# Substitutions in a minibinder against sporulation protein YabP

The target is sporulation protein YabP from Eubacteriales.

Target sequence: MSEKEERIHKVIMEDRKLLRITGVRKVSSFDTKEIVLDTVKGGLVIKGQDLGVQNLNLENSELEIEGQVDILSYLTGRSKESSGRGVWERVFK

Starting minibinder: EEEEEEEEEEEEILDVTIEARRGGVPTRRRRTVRSAAQLKAVLRRYSSQGPDRLSIIIRRGNRERQLTLPPSDDEAFEILLKMVDQFARRQ

Modelled complex:
């Protein structure tokens, strides 16, 4: 089943050790403590320990991440520090 | 004969299957490399040949990773190389 428009963005996590994500457009940054993705529903930051990629298929917009998952955070909406910056919300306009 | 490369240093041996598609025709090869550096050099050679698609499966022991790239995406290829490095470091 080949789907070009990335049907649905899903995030499925098992035991905080395996993370299956669909709707992935690209991997913007990759490190053992932080992975930054561009998804059809916005930027997604995954923070954790010993993070690695078990399966990556950019043709199918799929990614499987292994490791210990601590935080999942979308790069939209509320400011995360300092003082309420709405910059991310403006990016999509 | 030839396998005099048995080094004293215990390098992690990686079993790699590489599928490169050119003009819609896939070619698969399975080979062994002794380090992430060797694997990256091999992948750079495949990339320089201009494939339409590059797919690899990297195995070590019971661990396996599969990565598939669309053609001609230099940024994705650099991410692939980082993933290879991480796989080799992770026991």
């Amino acid at each position: 089943m080949s789907e070009k428009e990335e049907r649905i963005h899903k995030v499925i996590m098992e035991d905080r050790k395996l993370l299956r994500i669909t709707g992935v457009r690209k991997v913007s940054s990759f490190d053992t403590k932080e992975i930054v993705l561009d998804t059809v529903k916005g930027g997604l930051v995954i923070k954790g320990q010993d993070l690695g990629v078990q399966n990556l298929n950019l043709e199918n917009s799929e990614l499987e991440i292994e490791g210990q998952v601590d935080i999942l955070s979308y790069l939209t909406g509320r400011s995360k520090e300092s003082s309420g910056r709405g910059v991310w919300e403006r990016v999509f306009k | 004969e030839e396998e005099e490369e048995e080094e004293e240093e215990e390098e992690e041996i990686l079993d790699v299957t590489i599928e490169a598609r050119r003009g819609g025709v896939p070619t698969r090869r399975r080979r062994t490399v002794r380090s992430a550096a060797q694997l990256k050099a091999v992948l750079r050679r495949y990339s320089s040949q201009g494939p339409d698609r590059l797919s690899i499966i990297i195995r070590r022991g019971n661990r396996e990773r599969q990565l598939t790239l669309p053609p001609s995406d230099d940024e994705a290829f650099e991410i692939l190389l980082k993933m290879v490095d991480q796989f080799a470091r992770r026991q």

All structures and binding effects here are computational estimates that only experiments could confirm.

## Step 1: R65Y + L67V + A88L

Predicted affinity is essentially unchanged, so we keep the starting design. On binder strand 4, tyrosine 65 still lies against target V53 and Q54, but loses the arginine's hydrogen bond to the V53 backbone and its salt bridge to target E66. Binder R63 picks up that salt bridge, perhaps compensating. Valine 67 keeps the contact with target L56, and position 88, on helix 2, has no lasting contact either way.

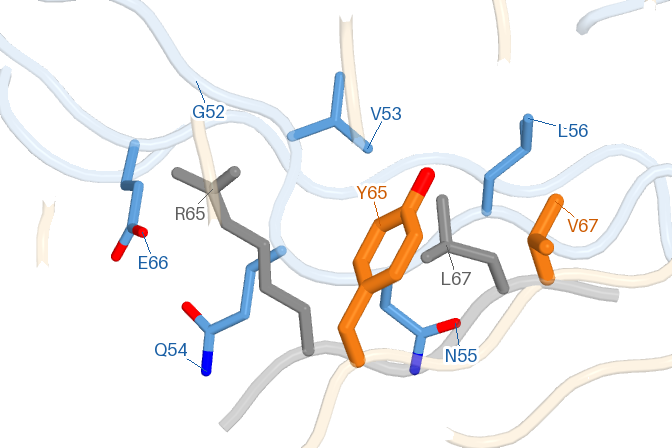
R65Y and L67V near target V53, Q54, L56 and E66, with old side chains gray, new ones orange and target residues blue. Only one of the repeated predictions is pictured each time, with dashes for its possible hydrogen bonds; the discussion ignores those that don't recur across predictions.

## Step 2: T68E + I79L

This pair is predicted to bind worse and is dropped. Binder T68 pairs its backbone with target L56 and L58, while I79, on helix 2, rests against target V27. Both are β-branched, and losing that shape could affect strand pairing or helix packing, but the variant has no reliable pose to inspect.

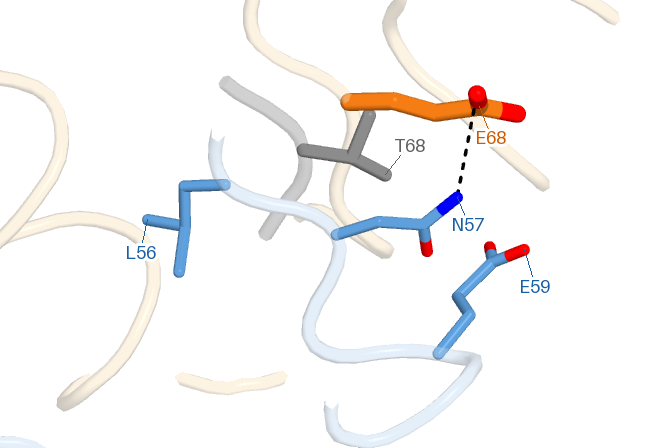
T68E beside target L56, N57 and E59.

## Step 3: R53H + Q66E + R90H

Predicted affinity decreases, and the starting design stays. The original arginines form salt bridges with target E59 and D50, and binder Q66 pairs its backbone with target Q54 and L56. Removing positive charge and adding negative charge may be unfavorable near an acidic surface, though the new binding mode is too uncertain to tell.

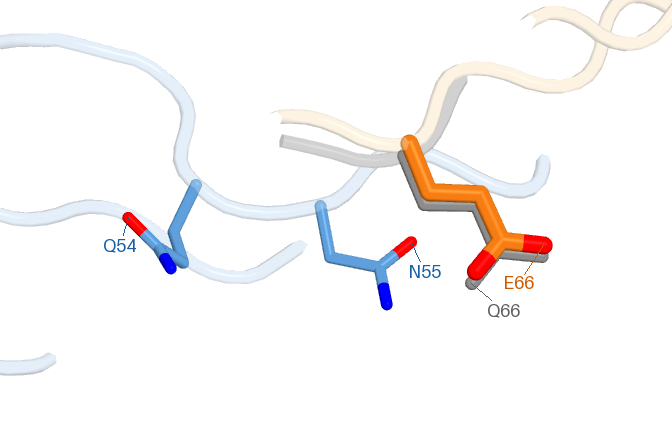
Q66E beside target Q54 and N55.

## Step 4: L67K + K82R

The variant comes out far behind in the prediction and is discarded, with no dependable model of the complex. K82R is a conservative change at a residue that only grazes target F30. L67K is the likelier culprit, since it puts a charge where leucine meets the hydrophobic target L56.

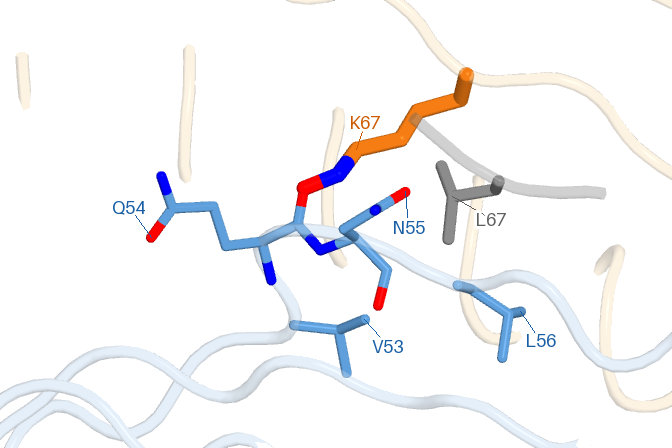
L67K with target V53, Q54, N55 and L56.

## Step 5: L69M + I79Y

Predicted affinity is lower, so neither substitution stays. Binder L69, on strand 4, just brushes target L58, and I79 sits against target V27. A tyrosine may be too bulky there, but without a trustworthy pose I cannot separate its effect from the methionine's.

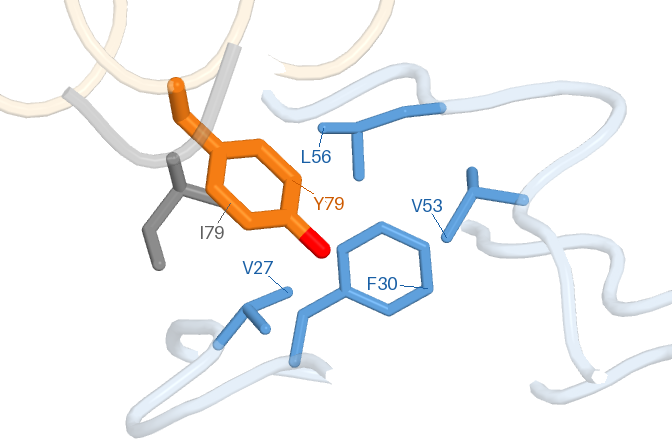
I79Y among target V27, F30, V53 and L56.

## Step 6: Q86T + R90T

The prediction hardly moves, and we stay with the starting design. Threonine 86, on helix 2, keeps the contact with target F30 and adds T32, but gives up the hydrogen bond to the target L51 backbone. In the following loop, threonine 90 loses the salt bridge to target D50. Those polar links look dispensable, or are offset as binder R63 reaches target E66 and I79 reaches target S29.

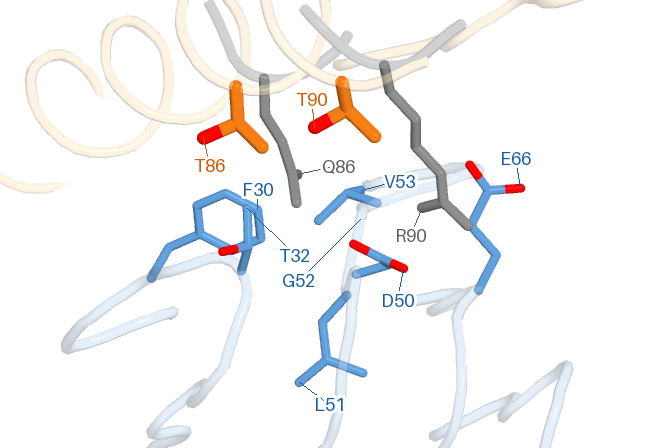
Q86T and R90T near target F30, T32, D50 and L51.

## Step 7: R21Y + R65K

This design is predicted to bind worse and is set aside. Tyrosine cannot reproduce the salt bridge from binder R21, on strand 1, to target E59. Lysine keeps the charge at 65 but may not reach both target E66 and the V53 backbone as arginine does. Both ideas are tentative, because the binder's placement is unresolved.

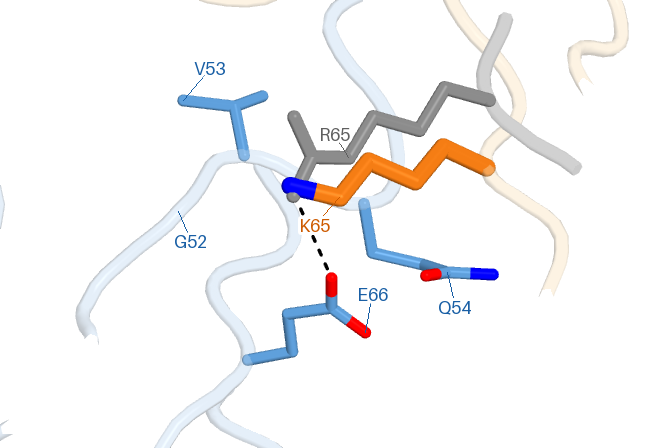
R65K beside target V53, Q54 and E66.

## Step 8: L67Q + T68A

Predicted affinity decreases sharply, and the pair is rejected with no credible pose. As in step 4, a polar residue replaces the leucine facing target L56, whereas valine was tolerated in step 1. Alanine 68 also removes the threonine side chain that lay against target N57 and favors strands less, so both changes could contribute.

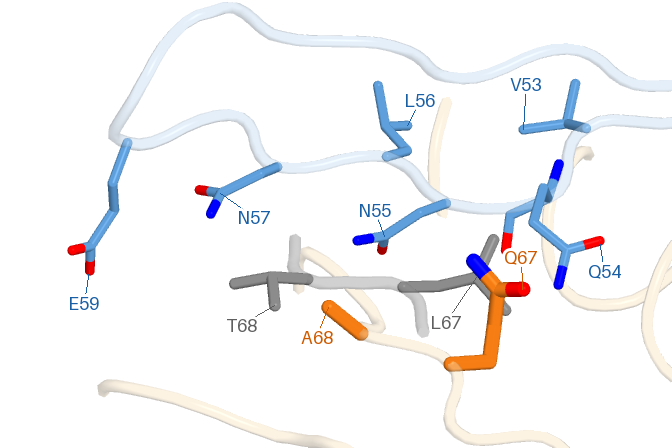
L67Q and T68A along target V53 to N57 and E59.

## Step 9: L69M + Q86G

These substitutions come out behind in the prediction and are not kept. Glycine removes the side chain that meets target F30 and L51, and may loosen helix 2. However, L69M, near target L58, also featured in the loss at step 5, and the modelled complex is too uncertain to assign blame.

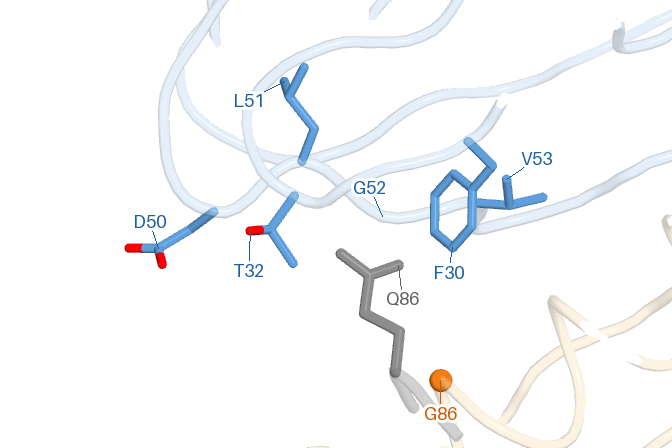
Q86G near target F30, T32 and L51.

## Step 10: Q86H + R90N

Predicted binding stays about level, leaving the starting design in place. Histidine 86 holds the contact with target F30 without bonding to L51, asparagine 90 loses target D50, and binder R65 no longer packs against target V53. As in step 6, the polar contacts from 86 and 90 seem to cost little when lost.

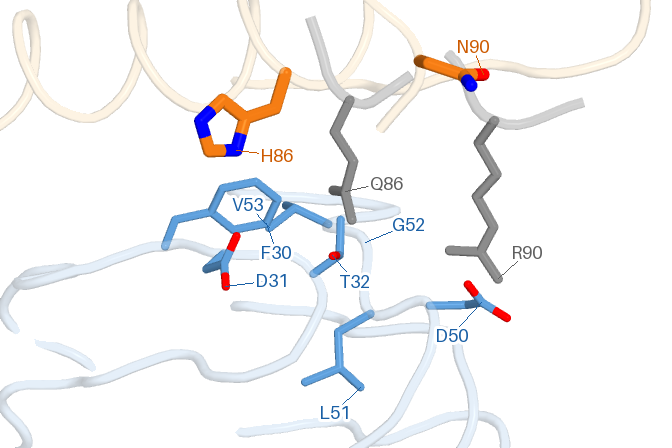
Q86H and R90N near target F30, D50 and L51.

## Step 11: K82F + Q86R

Predicted affinity is lower, and both are dropped. The original K82 skims target F30, and Q86 lies against the same ring. Two larger side chains one helical turn apart might crowd it, although no well-defined pose is available to check.

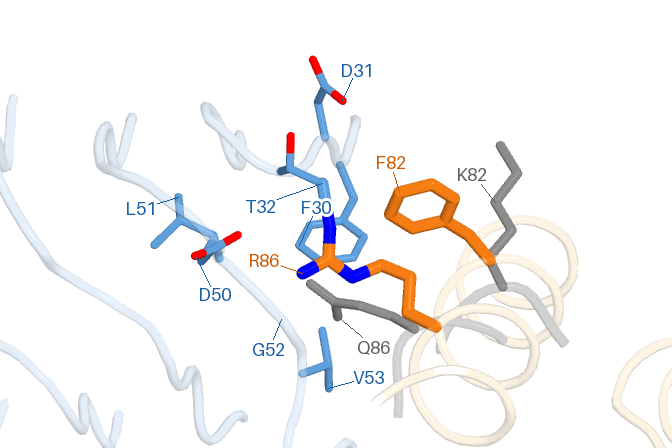
K82F and Q86R around target F30, D31 and T32.

## Step 12: R53V + A76Q

Predicted affinity increases greatly, and this becomes the best design so far. On helix 2, alanine 76 hardly reached target L58; glutamine now lies against target K26, V27 and L58 and hydrogen-bonds to the V27 backbone. Binder I79 also spreads onto target S29 and F30, while L67 eases away from target L56.

On strand 3, the binder's new V53 loses the salt bridge to target E59 but still touches it. I suspect the glutamine anchors the helix, though the strand-favoring valine may help too, and neither is tested alone.

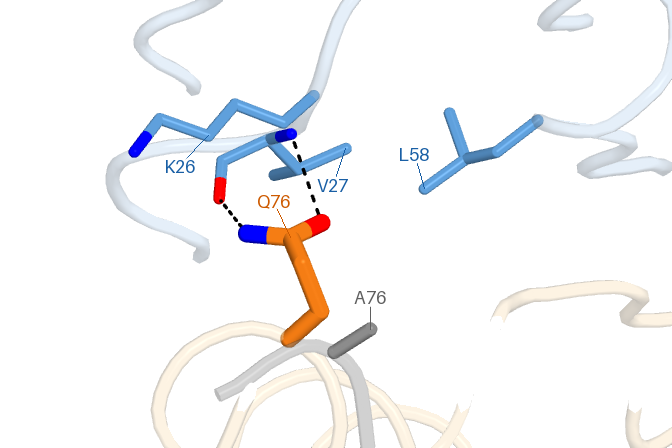
A76Q with target K26, V27 and L58.

## Step 13: R65Y + Q86N

Against the new best design, this pair is predicted to bind worse and is not adopted. Tyrosine 65 again loses target E66 and the hydrogen bond to the target V53 backbone, with binder R63 taking over the salt bridge. Asparagine 86 keeps target F30 but loses the glutamine's bonds to the target L51 and V53 backbones. Binder I79 also leaves F30, suggesting that the helix sits differently.

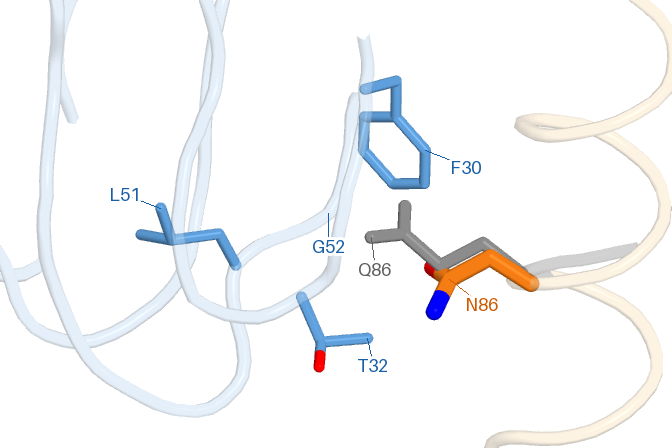
Q86N near target F30, T32 and L51, with the old binder superimposed on the new pose.

## Step 14: I79V + Q86N

There is no appreciable change in predicted affinity, so the step 12 design stands. The smaller valine keeps target V27 but loses S29 and F30. Asparagine 86 touches target F30 and this time bonds to the L51 backbone, while binder R90 gains contact with target E66. These gains and losses may cancel.

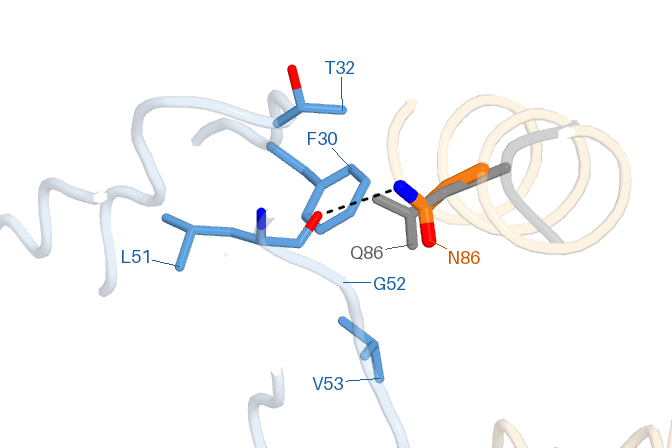
Q86N beside target F30, L51 and V53.

## Step 15: E19D + Q66R + Q86N

This combination comes out ahead in the prediction and is carried forward as the best design so far. Binder Q66 had retained backbone pairing only with target L56; with arginine, the pairing extends to Q54 again. Asparagine 86 and R90 behave as in step 14, and position 19, on strand 1, stays clear of the target. Better strand pairing is a plausible cause, but the substitutions are not separated.

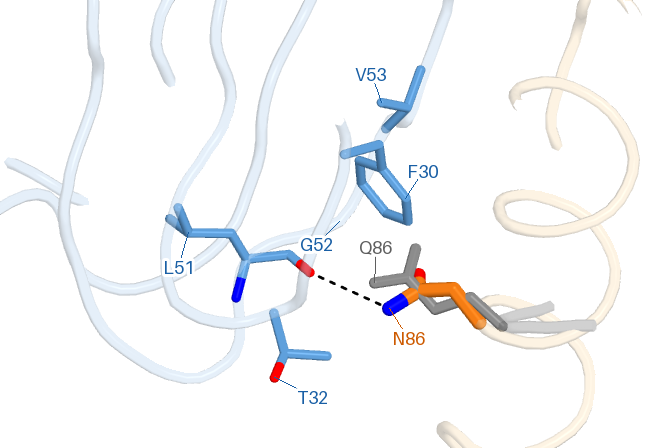
Q86N with target F30, T32, L51 and V53.

## Step 16: L67I + L69S + N86E

Predicted affinity is much lower, and all three are discarded. Isoleucine 67 meets target L56, and glutamate 86 touches target F30 and T32 but loses the bond to L51. Serine 69 only skims target L58, which leucine had packed against. Binder T68 loses its backbone bond to L58, P70 loses contact with it, and R21 loses its salt bridge to target E59. This end of the interface appears to loosen, plausibly for want of the leucine.

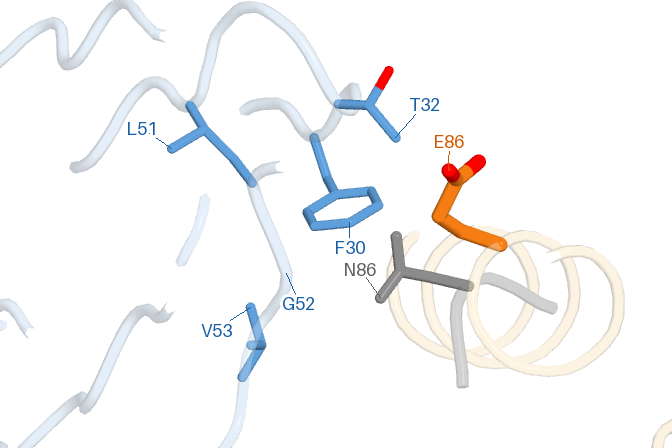
N86E near target F30, T32 and L51.

## Step 17: R65Y + L69F

The variant is predicted to bind worse, so the step 15 design remains. Phenylalanine 69 keeps the contact with target L58. Tyrosine 65 repeats the pattern of step 13: its bond to the target V53 backbone is gone, binder R63 takes over target E66, and I79 leaves target F30. That recurrence points to the tyrosine, although it was tolerated in step 1's different background.

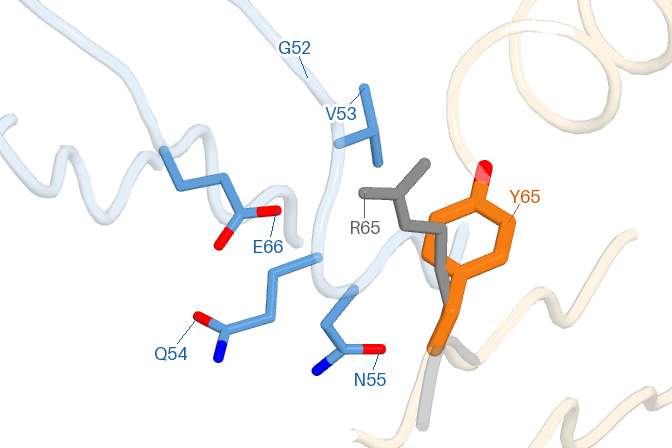
R65Y beside target V53, Q54 and E66.

## Step 18: I79V + A88L

Predicted affinity decreases steeply, and neither substitution is retained. Valine 79 again loses target S29 and F30, binder Q76 loses target L58, and leucine 88 makes no stable contact. Helix 2 may be less well seated. Yet each substitution appeared earlier in a neutral combination, and the contacts do not explain so large a drop.

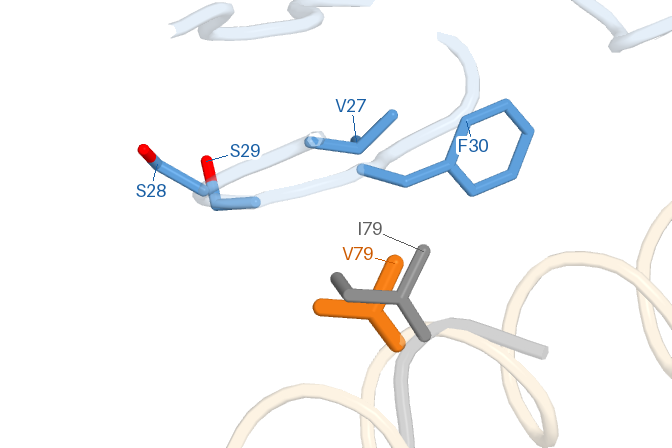
I79V along target V27, S28, S29 and F30.

## Step 19: R65Q + R66L

Predicted affinity is higher, and both substitutions are kept. Glutamine 65 preserves the hydrogen bond to the target V53 backbone while giving up target Q54 and the E66 salt bridge. Leucine 66 retains backbone pairing with target Q54 and L56. Binder T68 gains target E59, I79 shifts from target S29 to S28, and P70 and Q76 lose target L58. These exchanges do not clearly explain the gain, but they suggest that neither position needs a positive charge.

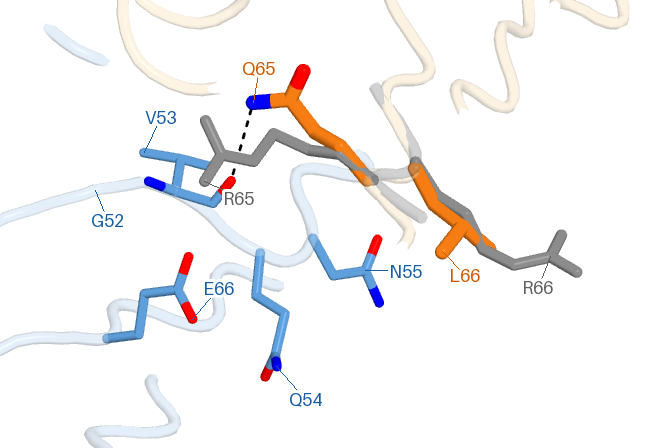
R65Q and R66L along target V53, Q54, N55 and E66.

## The final design

The step 19 design is the best overall, with a confidently modelled interface and far higher predicted affinity than the start. It carries E19D + R53V + R65Q + Q66L + A76Q + Q86N.

Final sequence: EEEEEEEEEEEEILDVTIDARRGGVPTRRRRTVRSAAQLKAVLRRYSSQGPDVLSIIIRRGNREQLLTLPPSDDEQFEILLKMVDNFARRQ

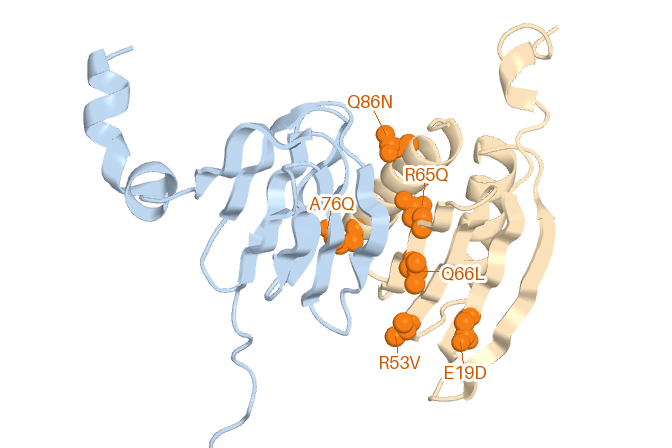
The final complex, with the target pale blue, the binder pale orange and side chains that differ from the start as orange spheres.

## What YabP wants from a binder

The predictions favor a strand paired with the target's Q54 to L58 stretch, through the backbones of binder positions 66 and 68. Leucine or arginine at 66 and threonine at 68 suit this pairing. Position 65 does well with glutamine, which bonds to the target V53 backbone. Position 67 appears to need a nonpolar side chain, and leucine is favored at 69, against target L58.

Alongside the strand, the predictions favor a helix covering the target's hydrophobic patch. Binder M83, never varied, contacts target V27, F30, V53 and L56. I79 adds packing at V27, and Q76, part of the largest predicted gain, bonds to the V27 backbone. Position 86 accepts several modest polar side chains against target F30. At the edges, binder R21 pairs with target E59 and R90 with target D50 and E66, though the arginine at 90 looks replaceable.

The predictions argue against polar or charged residues at binder position 67, replacing T68 or L69, changing the size or shape of I79, tyrosine at 65 once Q76 is present, and glycine, arginine or glutamate at 86. All of these were tried in combinations, so each caution is an inference.